The site on sarcosine oxidase subunit gamma posed a mixed chemical problem: aromatic side chains lay beside positively charged ones, bordered by loops rich in glycine, serine and methionine. A binder covering such a surface displaces water from polar and nonpolar groups alike. Variants of a 69-residue helical minibinder were each compared with the best design so far, called the template. All structures were computed, and every effect came from comparing predicted interfaces rather than from measurement.

Target sequence: MTERGFTARSTTPTSMTPAYSSGQVSSRQALGPLSAVAPEGWVAQQPSSSMRVAQYGLPGPAGEATLGIFFFGPGQGGSVEANIERWFGQFKQEDGQPAQGRRWTRQVGDIEITGVDVSGTFAAGMGMGDSEPQPGYRMLGAIAVHRLGTVFFKMTGPAQTVAQWAVSFDEFLGSLQAGSVEP

Starting binder sequence: NDAKKLADLFKKYKEDDKKLVEEFKKEYIKIQKPSKDVKKKLLKAKNRLYLVEFLEGYPENKEIFDAIN

Computed backbone of the complex, before any changes:
Amino acid sequence: MTERGFTARSTTPTSMTPAYSSGQVSSRQALGPLSAVAPEGWVAQQPSSSMRVAQYGLPGPAGEATLGIFFFGPGQGGSVEANIERWFGQFKQEDGQPAQGRRWTRQVGDIEITGVDVSGTFAAGMGMGDSEPQPGYRMLGAIAVHRLGTVFFKMTGPAQTVAQWAVSFDEFLGSLQAGSVEP
Amino acid sequence: NDAKKLADLFKKYKEDDKKLVEEFKKEYIKIQKPSKDVKKKLLKAKNRLYLVEFLEGYPENKEIFDAIN
Repeated sequence: MTERGFTARSTTPTSMTPAYSSGQVSSRQALGPLSAVAPEGWVAQQPSSSMRVAQYGLPGPAGEATLGIFFFGPGQGGSVEANIERWFGQFKQEDGQPAQGRRWTRQVGDIEITGVDVSGTFAAGMGMGDSEPQPGYRMLGAIAVHRLGTVFFKMTGPAQTVAQWAVSFDEFLGSLQAGSVEP
Repeated sequence: NDAKKLADLFKKYKEDDKKLVEEFKKEYIKIQKPSKDVKKKLLKAKNRLYLVEFLEGYPENKEIFDAIN
């Protein structure tokens, strides 16, 4: 008699609009002590190293851009200024002069974000290894500082592709929350 | 084997970037006997993120890189 057909539809407020169909959007990603919602069109990839907490491929007609995300534990990874300066040093202008770009800051809740936007000839592992220089590249870097820890974001790729995803990267950073996913 | 020893330093000093960098430099030079240029780049390391990028930047580091997990 008391058949609990769990097949009975849940009446929870999961009644979502089709555009909300956020089954994909509700997949908030843990990023060490923080979390964020990956924008549509970002392709999750197997991290190329265990030191990355996440990695995404960002397709584009000029070639794929890659976002690597790193967390090393509370208080680890080095100072914001040192890492920003080093990231700038991975780019050069055509004449070999230091690349130009801009730095910015943003507050998202109690998370302070310092970002960098730099373009030029990219030498991954500048002065490290035998990487061929990549002209026409751009990096959108971000370092999110919270009392629970610091998370590092490094998106690099062809400038046209990075430009295509720049707004979505800004939205991704804007979705950051401390204390990973809700129970 | 030797790649695993270097990779294990990342776990051993998971909460101490300063100690990791110091010990990694010492053990890497001892085990890998890097060229003058590679050694010079390694010695500039000051944090964990630099070491990760250093490892990713040289093909001879692939075994170490793969062993980190």

Round 1 combined F10L and F65V. Binder Phe10, in the first helix, had rested against target Met51, and Phe65, in the fifth, against target Ser49. The model suggested that the pair left affinity far higher than before, and the variant became the template. Both smaller residues kept their partners, while binder Leu49 gained contact with target Gly77 and binder Leu55 with target Met51. Removing bulk may have let the binder settle closer, although neither mutation was tested alone.

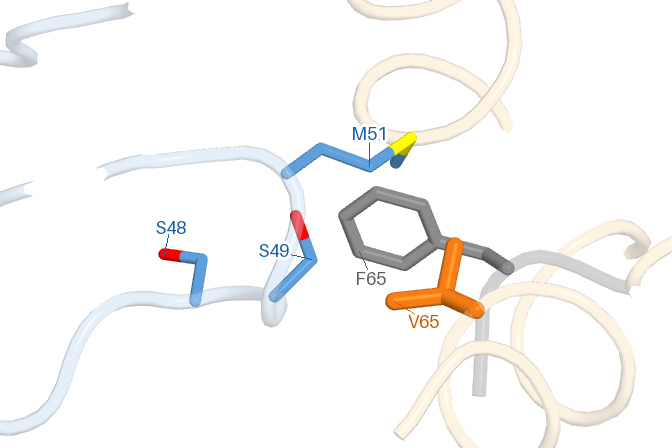
F65V beside target Ser48, Ser49 and Met51, with the old side chain gray, the new one orange and target residues blue. These views use one predicted model apiece and draw its polar contacts as dashes; the text follows the consensus of the predictions, so the two can differ.

Round 2 introduced L49T and N69L. Binder Leu49, in the fourth helix, sat among target Phe70, Phe72, Trp87 and Phe152, whereas the terminal Asn69 only grazed target Ser50. The variant was predicted to bind far less tightly, and no reliable pose emerged. Threonine is smaller and more polar than leucine and probably covered the aromatic patch poorly, though N69L may have contributed.

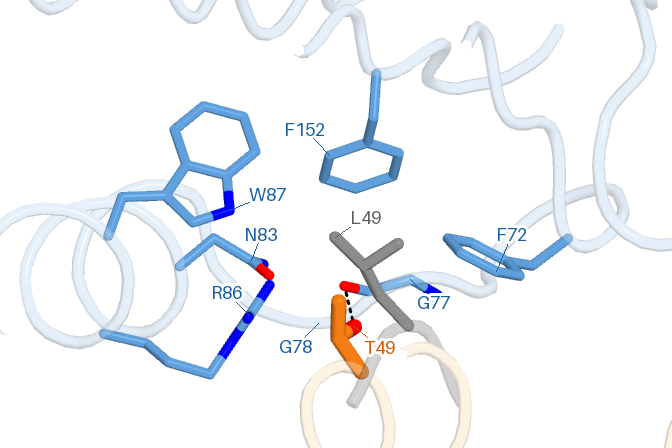
L49T with target Phe72, Asn83, Trp87 and Phe152.

Round 3 paired R48K with L49Q, changing the arginine that lay against target Phe72 and the same leucine in the aromatic patch. The computed effect was to weaken binding greatly, leaving the binder's placement uncertain. Burying a glutamine amide among aromatic rings was a plausible cost, as was losing arginine's flat guanidinium group.

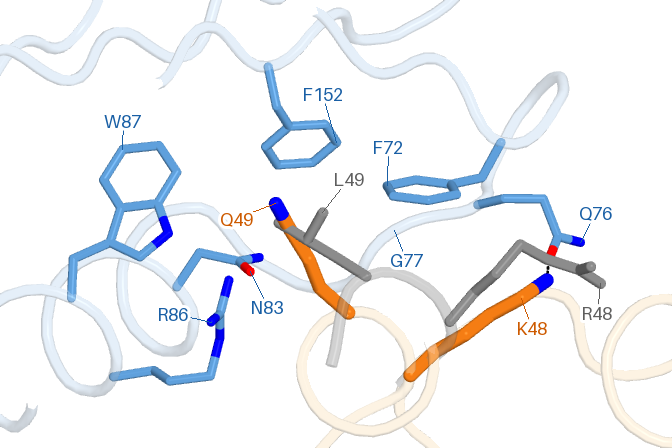
R48K and L49Q near target Phe72, Gln76, Trp87 and Phe152.

Round 4 tested L10I and E53W. Binder Leu10 touched target Met51, while Glu53, in the fourth helix, formed salt bridges with target Arg86 and Lys154 and a hydrogen bond with target Trp87. Modelled affinity fell far below the template's, with no dependable structure for the complex. Tryptophan cannot form those salt bridges, which made it the likelier cause.

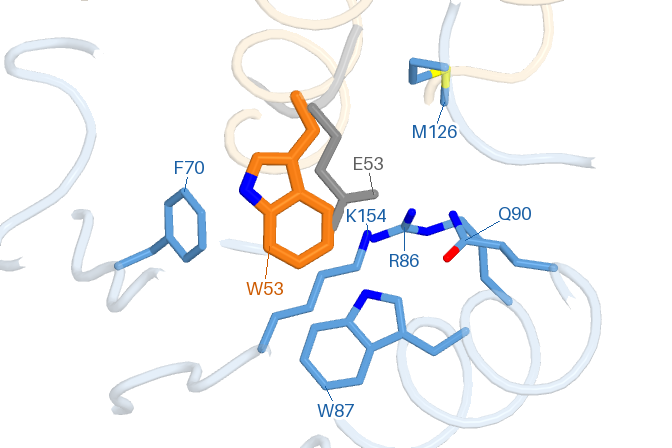
E53W laid onto the template's pose, with target Arg86, Trp87 and Lys154.

Round 5 made the single mutation V52W, at a fourth-helix valine nestled against target Met51, Phe70 and Phe72. The binder was expected to hold the target much less tightly and could not be placed with confidence. A space that accommodated valine was probably too small for an indole ring, despite its nonpolar lining.

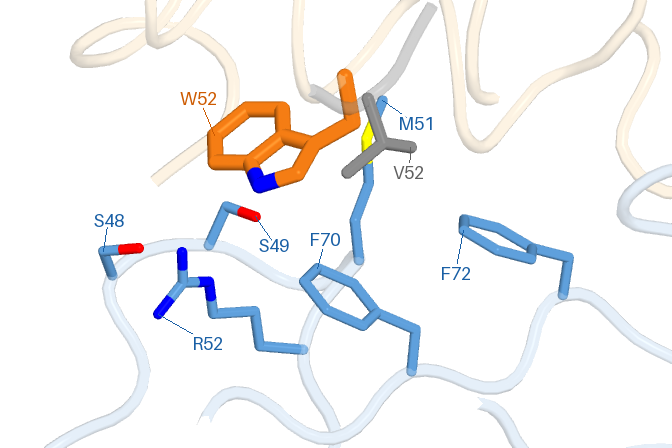
V52W beside target Met51, Phe70 and Phe72.

Round 6 combined E56N and G57Y. Binder Glu56, in the fourth helix, formed a salt bridge with target Arg52 and a hydrogen bond with target Ser49, and the adjoining loop residue Gly57 bonded backbone to backbone with target Met128. Together the mutations sharply weakened predicted binding, and the new contacts could not be assigned. Asparagine removed the charge, and tyrosine may have disfavored a backbone shape open to glycine.

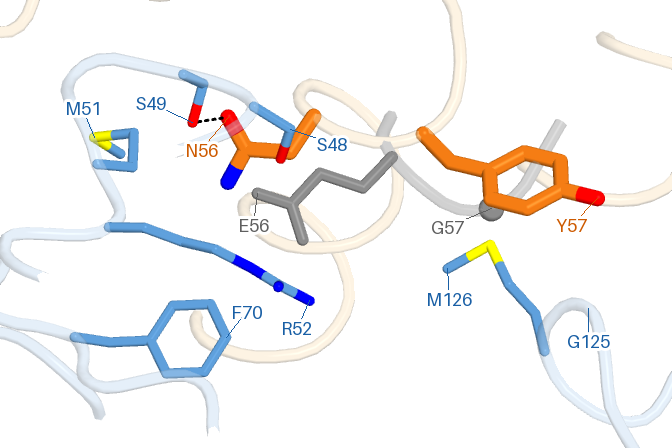
E56N and G57Y near target Ser49, Arg52 and Met126.

Round 7 applied L49I and F54M to the leucine in the target's aromatic patch and a fourth-helix phenylalanine lying on target Met126. The model indicated much lower affinity and settled on no convincing arrangement. Both replacements were hydrophobic, so shape probably mattered at one or both positions. Isoleucine branches nearer the backbone than leucine and is also less favorable in a helix.

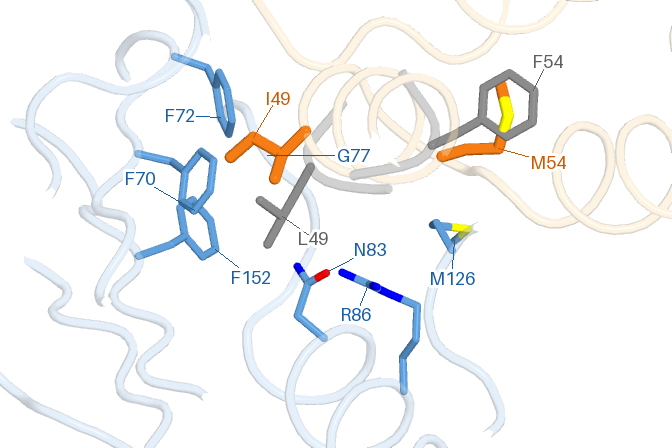
L49I and F54M laid onto the template's pose, with target Phe70, Phe72, Met126 and Phe152.

Round 8 joined V52W to F54W, enlarging the valine beside target Met51, Phe70 and Phe72 and the phenylalanine on target Met126. In the prediction, the variant bound far less tightly and lacked a trustworthy pose. V52W alone had done the same, so crowding at that position could account for the result, and the effect of F54W remained unknown.

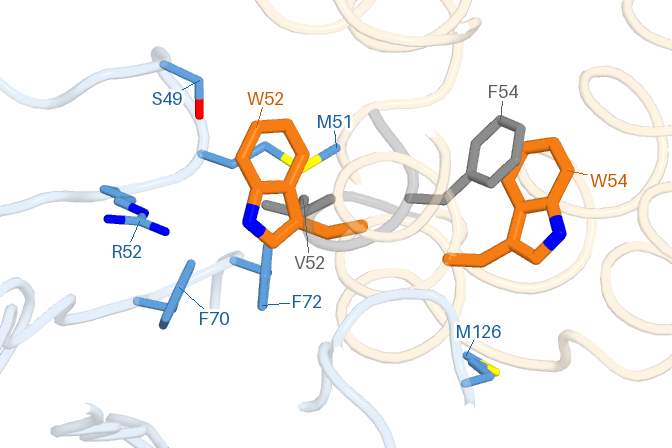
V52W and F54W with target Met51, Phe70, Phe72 and Met126.

Round 9 introduced D17E and E56P. Binder Asp17, in the second helix, hydrogen-bonded with target Gln76 and Gly77, while binder Glu56 engaged target Ser49 and Arg52. The predicted result was a large loss of binding, with the geometry unresolved. Proline removed a carboxylate and probably distorted the helix, and the longer Glu17 may also have fitted the target loop poorly.

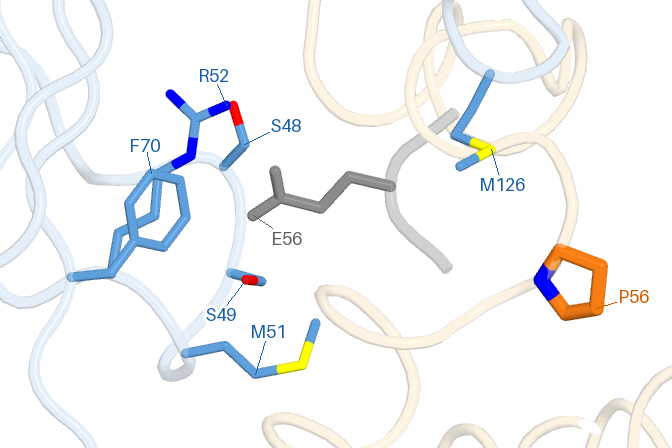
E56P laid onto the template's pose, near target Ser48, Ser49 and Arg52.

Round 10 tested E53D alone, shortening the glutamate that reached target Arg86, Trp87 and Lys154. The model put affinity far lower than before and gave no secure placement. Because the charge was unchanged, the position appeared to depend on glutamate's extra reach, or perhaps on its greater preference for a helix.

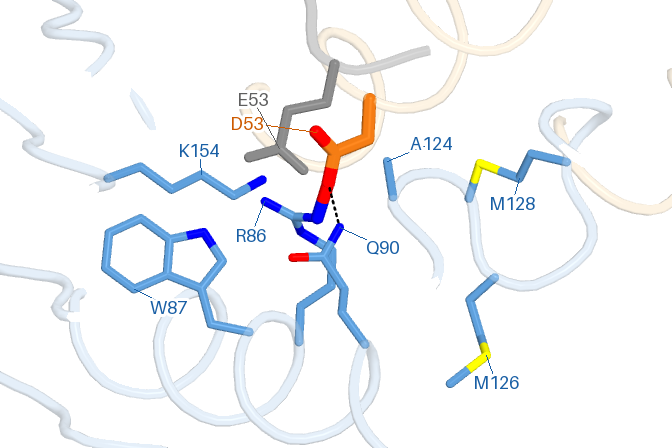
E53D with target Arg86, Trp87, Gln90 and Lys154.

Round 11 made Y50D, at a fourth-helix tyrosine that leaned on target Arg86 and Met126. The binder was predicted to bind more tightly, and the mutation was carried into the template. Asp50 kept both contacts and added a salt bridge to target Arg86, the likely source of the gain. Binder Lys46 also met that arginine, while binder Asp17 exchanged its hydrogen bonds and its contact with target Gln76 for packing against target Gly77 and Gly78.

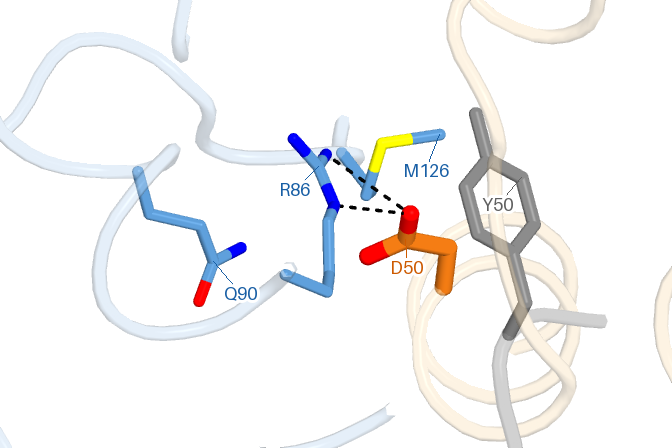
Y50D beside target Arg86, Gln90 and Met126.

Round 12 paired F54E with G57F, altering the phenylalanine on target Met126 and the glycine bonded to the backbone of target Met128. Their computed effect was much weaker binding, without a credible pose. A carboxylate probably made a poor partner for methionine, and a ring at the glycine position may have strained the binder's loop, but the two effects were not separated.

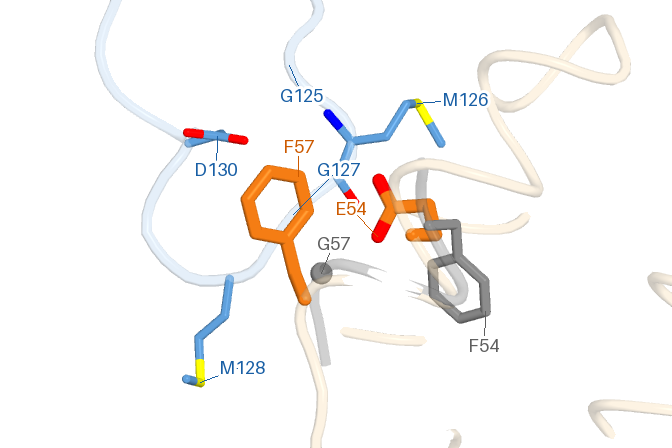
F54E and G57F laid onto the template's pose, near target Met126, Gly127 and Met128.

Round 13 combined E15D and V65L. Binder Glu15, in a loop, only brushed target Gly75 and Gly78, and binder Val65 rested on target Ser49. The model suggested higher affinity, and both mutations entered the template. Asp15 hydrogen-bonded to the backbone of target Gln76, Gly77 and Gly78, whereas Leu65 scarcely reached target Ser48 and Ser49. Binder Glu53 gained contact with target Phe70, while binder Asp17 left target Gly77 and binder Glu56 lost a bond to the backbone of target Ser49. The shorter acid plausibly suited the glycine-rich loop, although its contribution was not isolated.

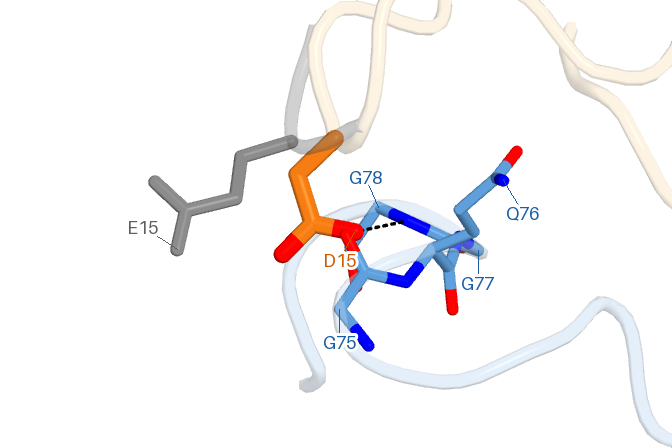
E15D beside target Gly75, Gln76, Gly77 and Gly78.

Round 14 tested E53R. In this template, binder Glu53 bridged target Arg52 and Lys154 and lay against target Phe70 and Met126. The variant was expected to bind far less tightly, and its position on the target was uncertain. Placing a positive side chain between two positive partners probably turned attraction into repulsion.

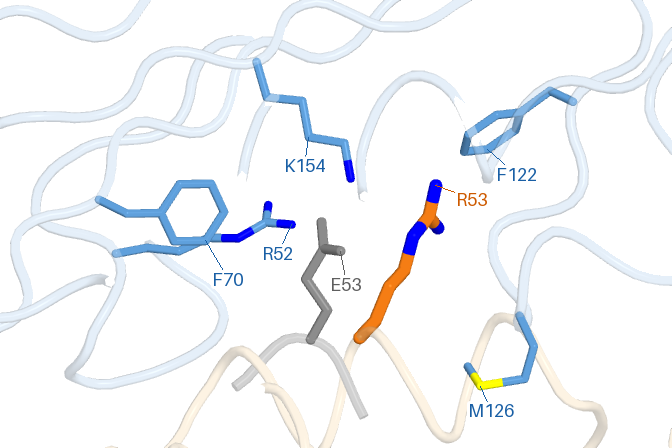
E53R with target Arg52, Phe70, Met126 and Lys154.

Round 15 introduced E56Y and L65T. Binder Glu56 paired with target Arg52 and hydrogen-bonded to target Ser48 and Ser49, which binder Leu65 touched only lightly. The pair greatly weakened modelled binding. Neither new residue kept a consistent target contact, and binder Lys11 and Asp15 lost their hydrogen bonds to target Gln76. Loss of the carboxylate was a likely cause, as in the earlier Glu56 variants, though L65T could not be excluded.

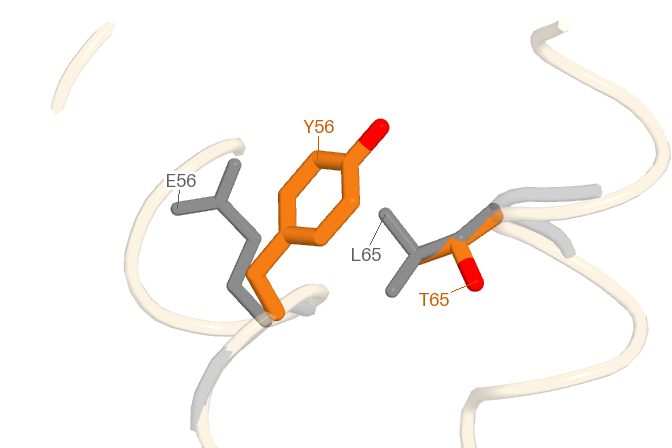
E56Y and L65T, with the template binder laid onto the variant's pose.

Round 16 combined L49I and E56K, at the leucine among the target's aromatic rings and the glutamate paired with target Arg52. Predicted affinity was far lower than the template's, and no well-defined complex resulted. Lysine may have repelled the arginine, while isoleucine may have packed poorly among the rings.

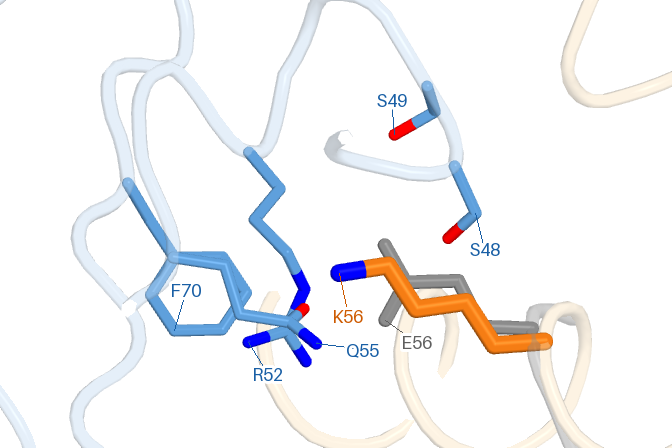
E56K laid onto the template's pose, near target Ser48, Ser49 and Arg52.

Round 17 made K46L, at a binder loop lysine that lay along target Arg86. The binder was computed to hold the target much less tightly. Leu46 made only glancing contact with the arginine, and binder Lys11 and Asp15 lost their hydrogen bonds to target Gln76. These changes hinted at a shift in the binder's seating, but the local contacts did not explain so large an effect.

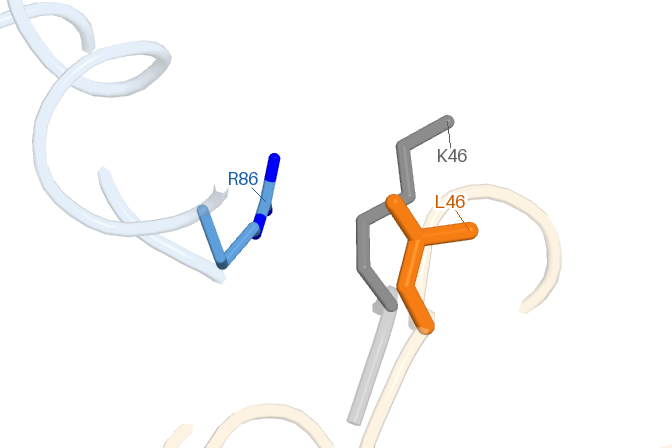
K46L beside target Arg86.

The best design overall came from round 13. It differed from the start by F10L, E15D, Y50D and F65L, ranked far above it in predicted binding, and had a confidently modelled interface.

Final binder sequence: NDAKKLADLLKKYKDDDKKLVEEFKKEYIKIQKPSKDVKKKLLKAKNRLDLVEFLEGYPENKEILDAIN

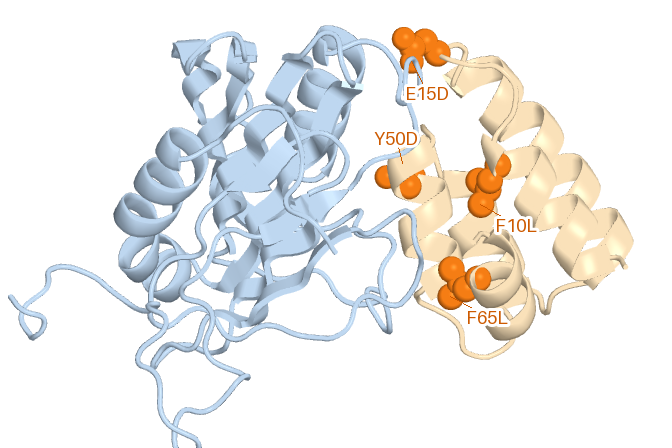
The whole final complex, with the target pale blue, the binder pale orange and side chains that differ from the start as orange spheres.

The predictions favored a binder whose fourth helix set closely fitting nonpolar residues on the target's aromatic patch and acids against its positive charges. Binder Leu49 covered target Phe70, Phe72, Trp87 and Phe152, the compact Val52 sat beside target Met51, and Arg48 and Phe54 lay on target Phe72 and Met126, respectively. Among the binder's acids, Asp50 paired with target Arg86, Glu53 with target Arg52 and Lys154, and Glu56 with target Arg52. Outside that helix, the favored design had Asp15 against the backbone of the target's glycine-rich loop, retained Lys46, and carried leucine rather than phenylalanine at positions 10 and 65.

Single mutations argued most directly against tryptophan at binder position 52, leucine at 46, and shortening or reversing the charge of Glu53. Replacements of binder Leu49, Phe54, Glu56 and Gly57 were also disfavored, though only ever in pairs of mutations. Matching charge or hydrophobicity was not enough on this surface, since predicted binding also appeared to depend on side-chain length and shape.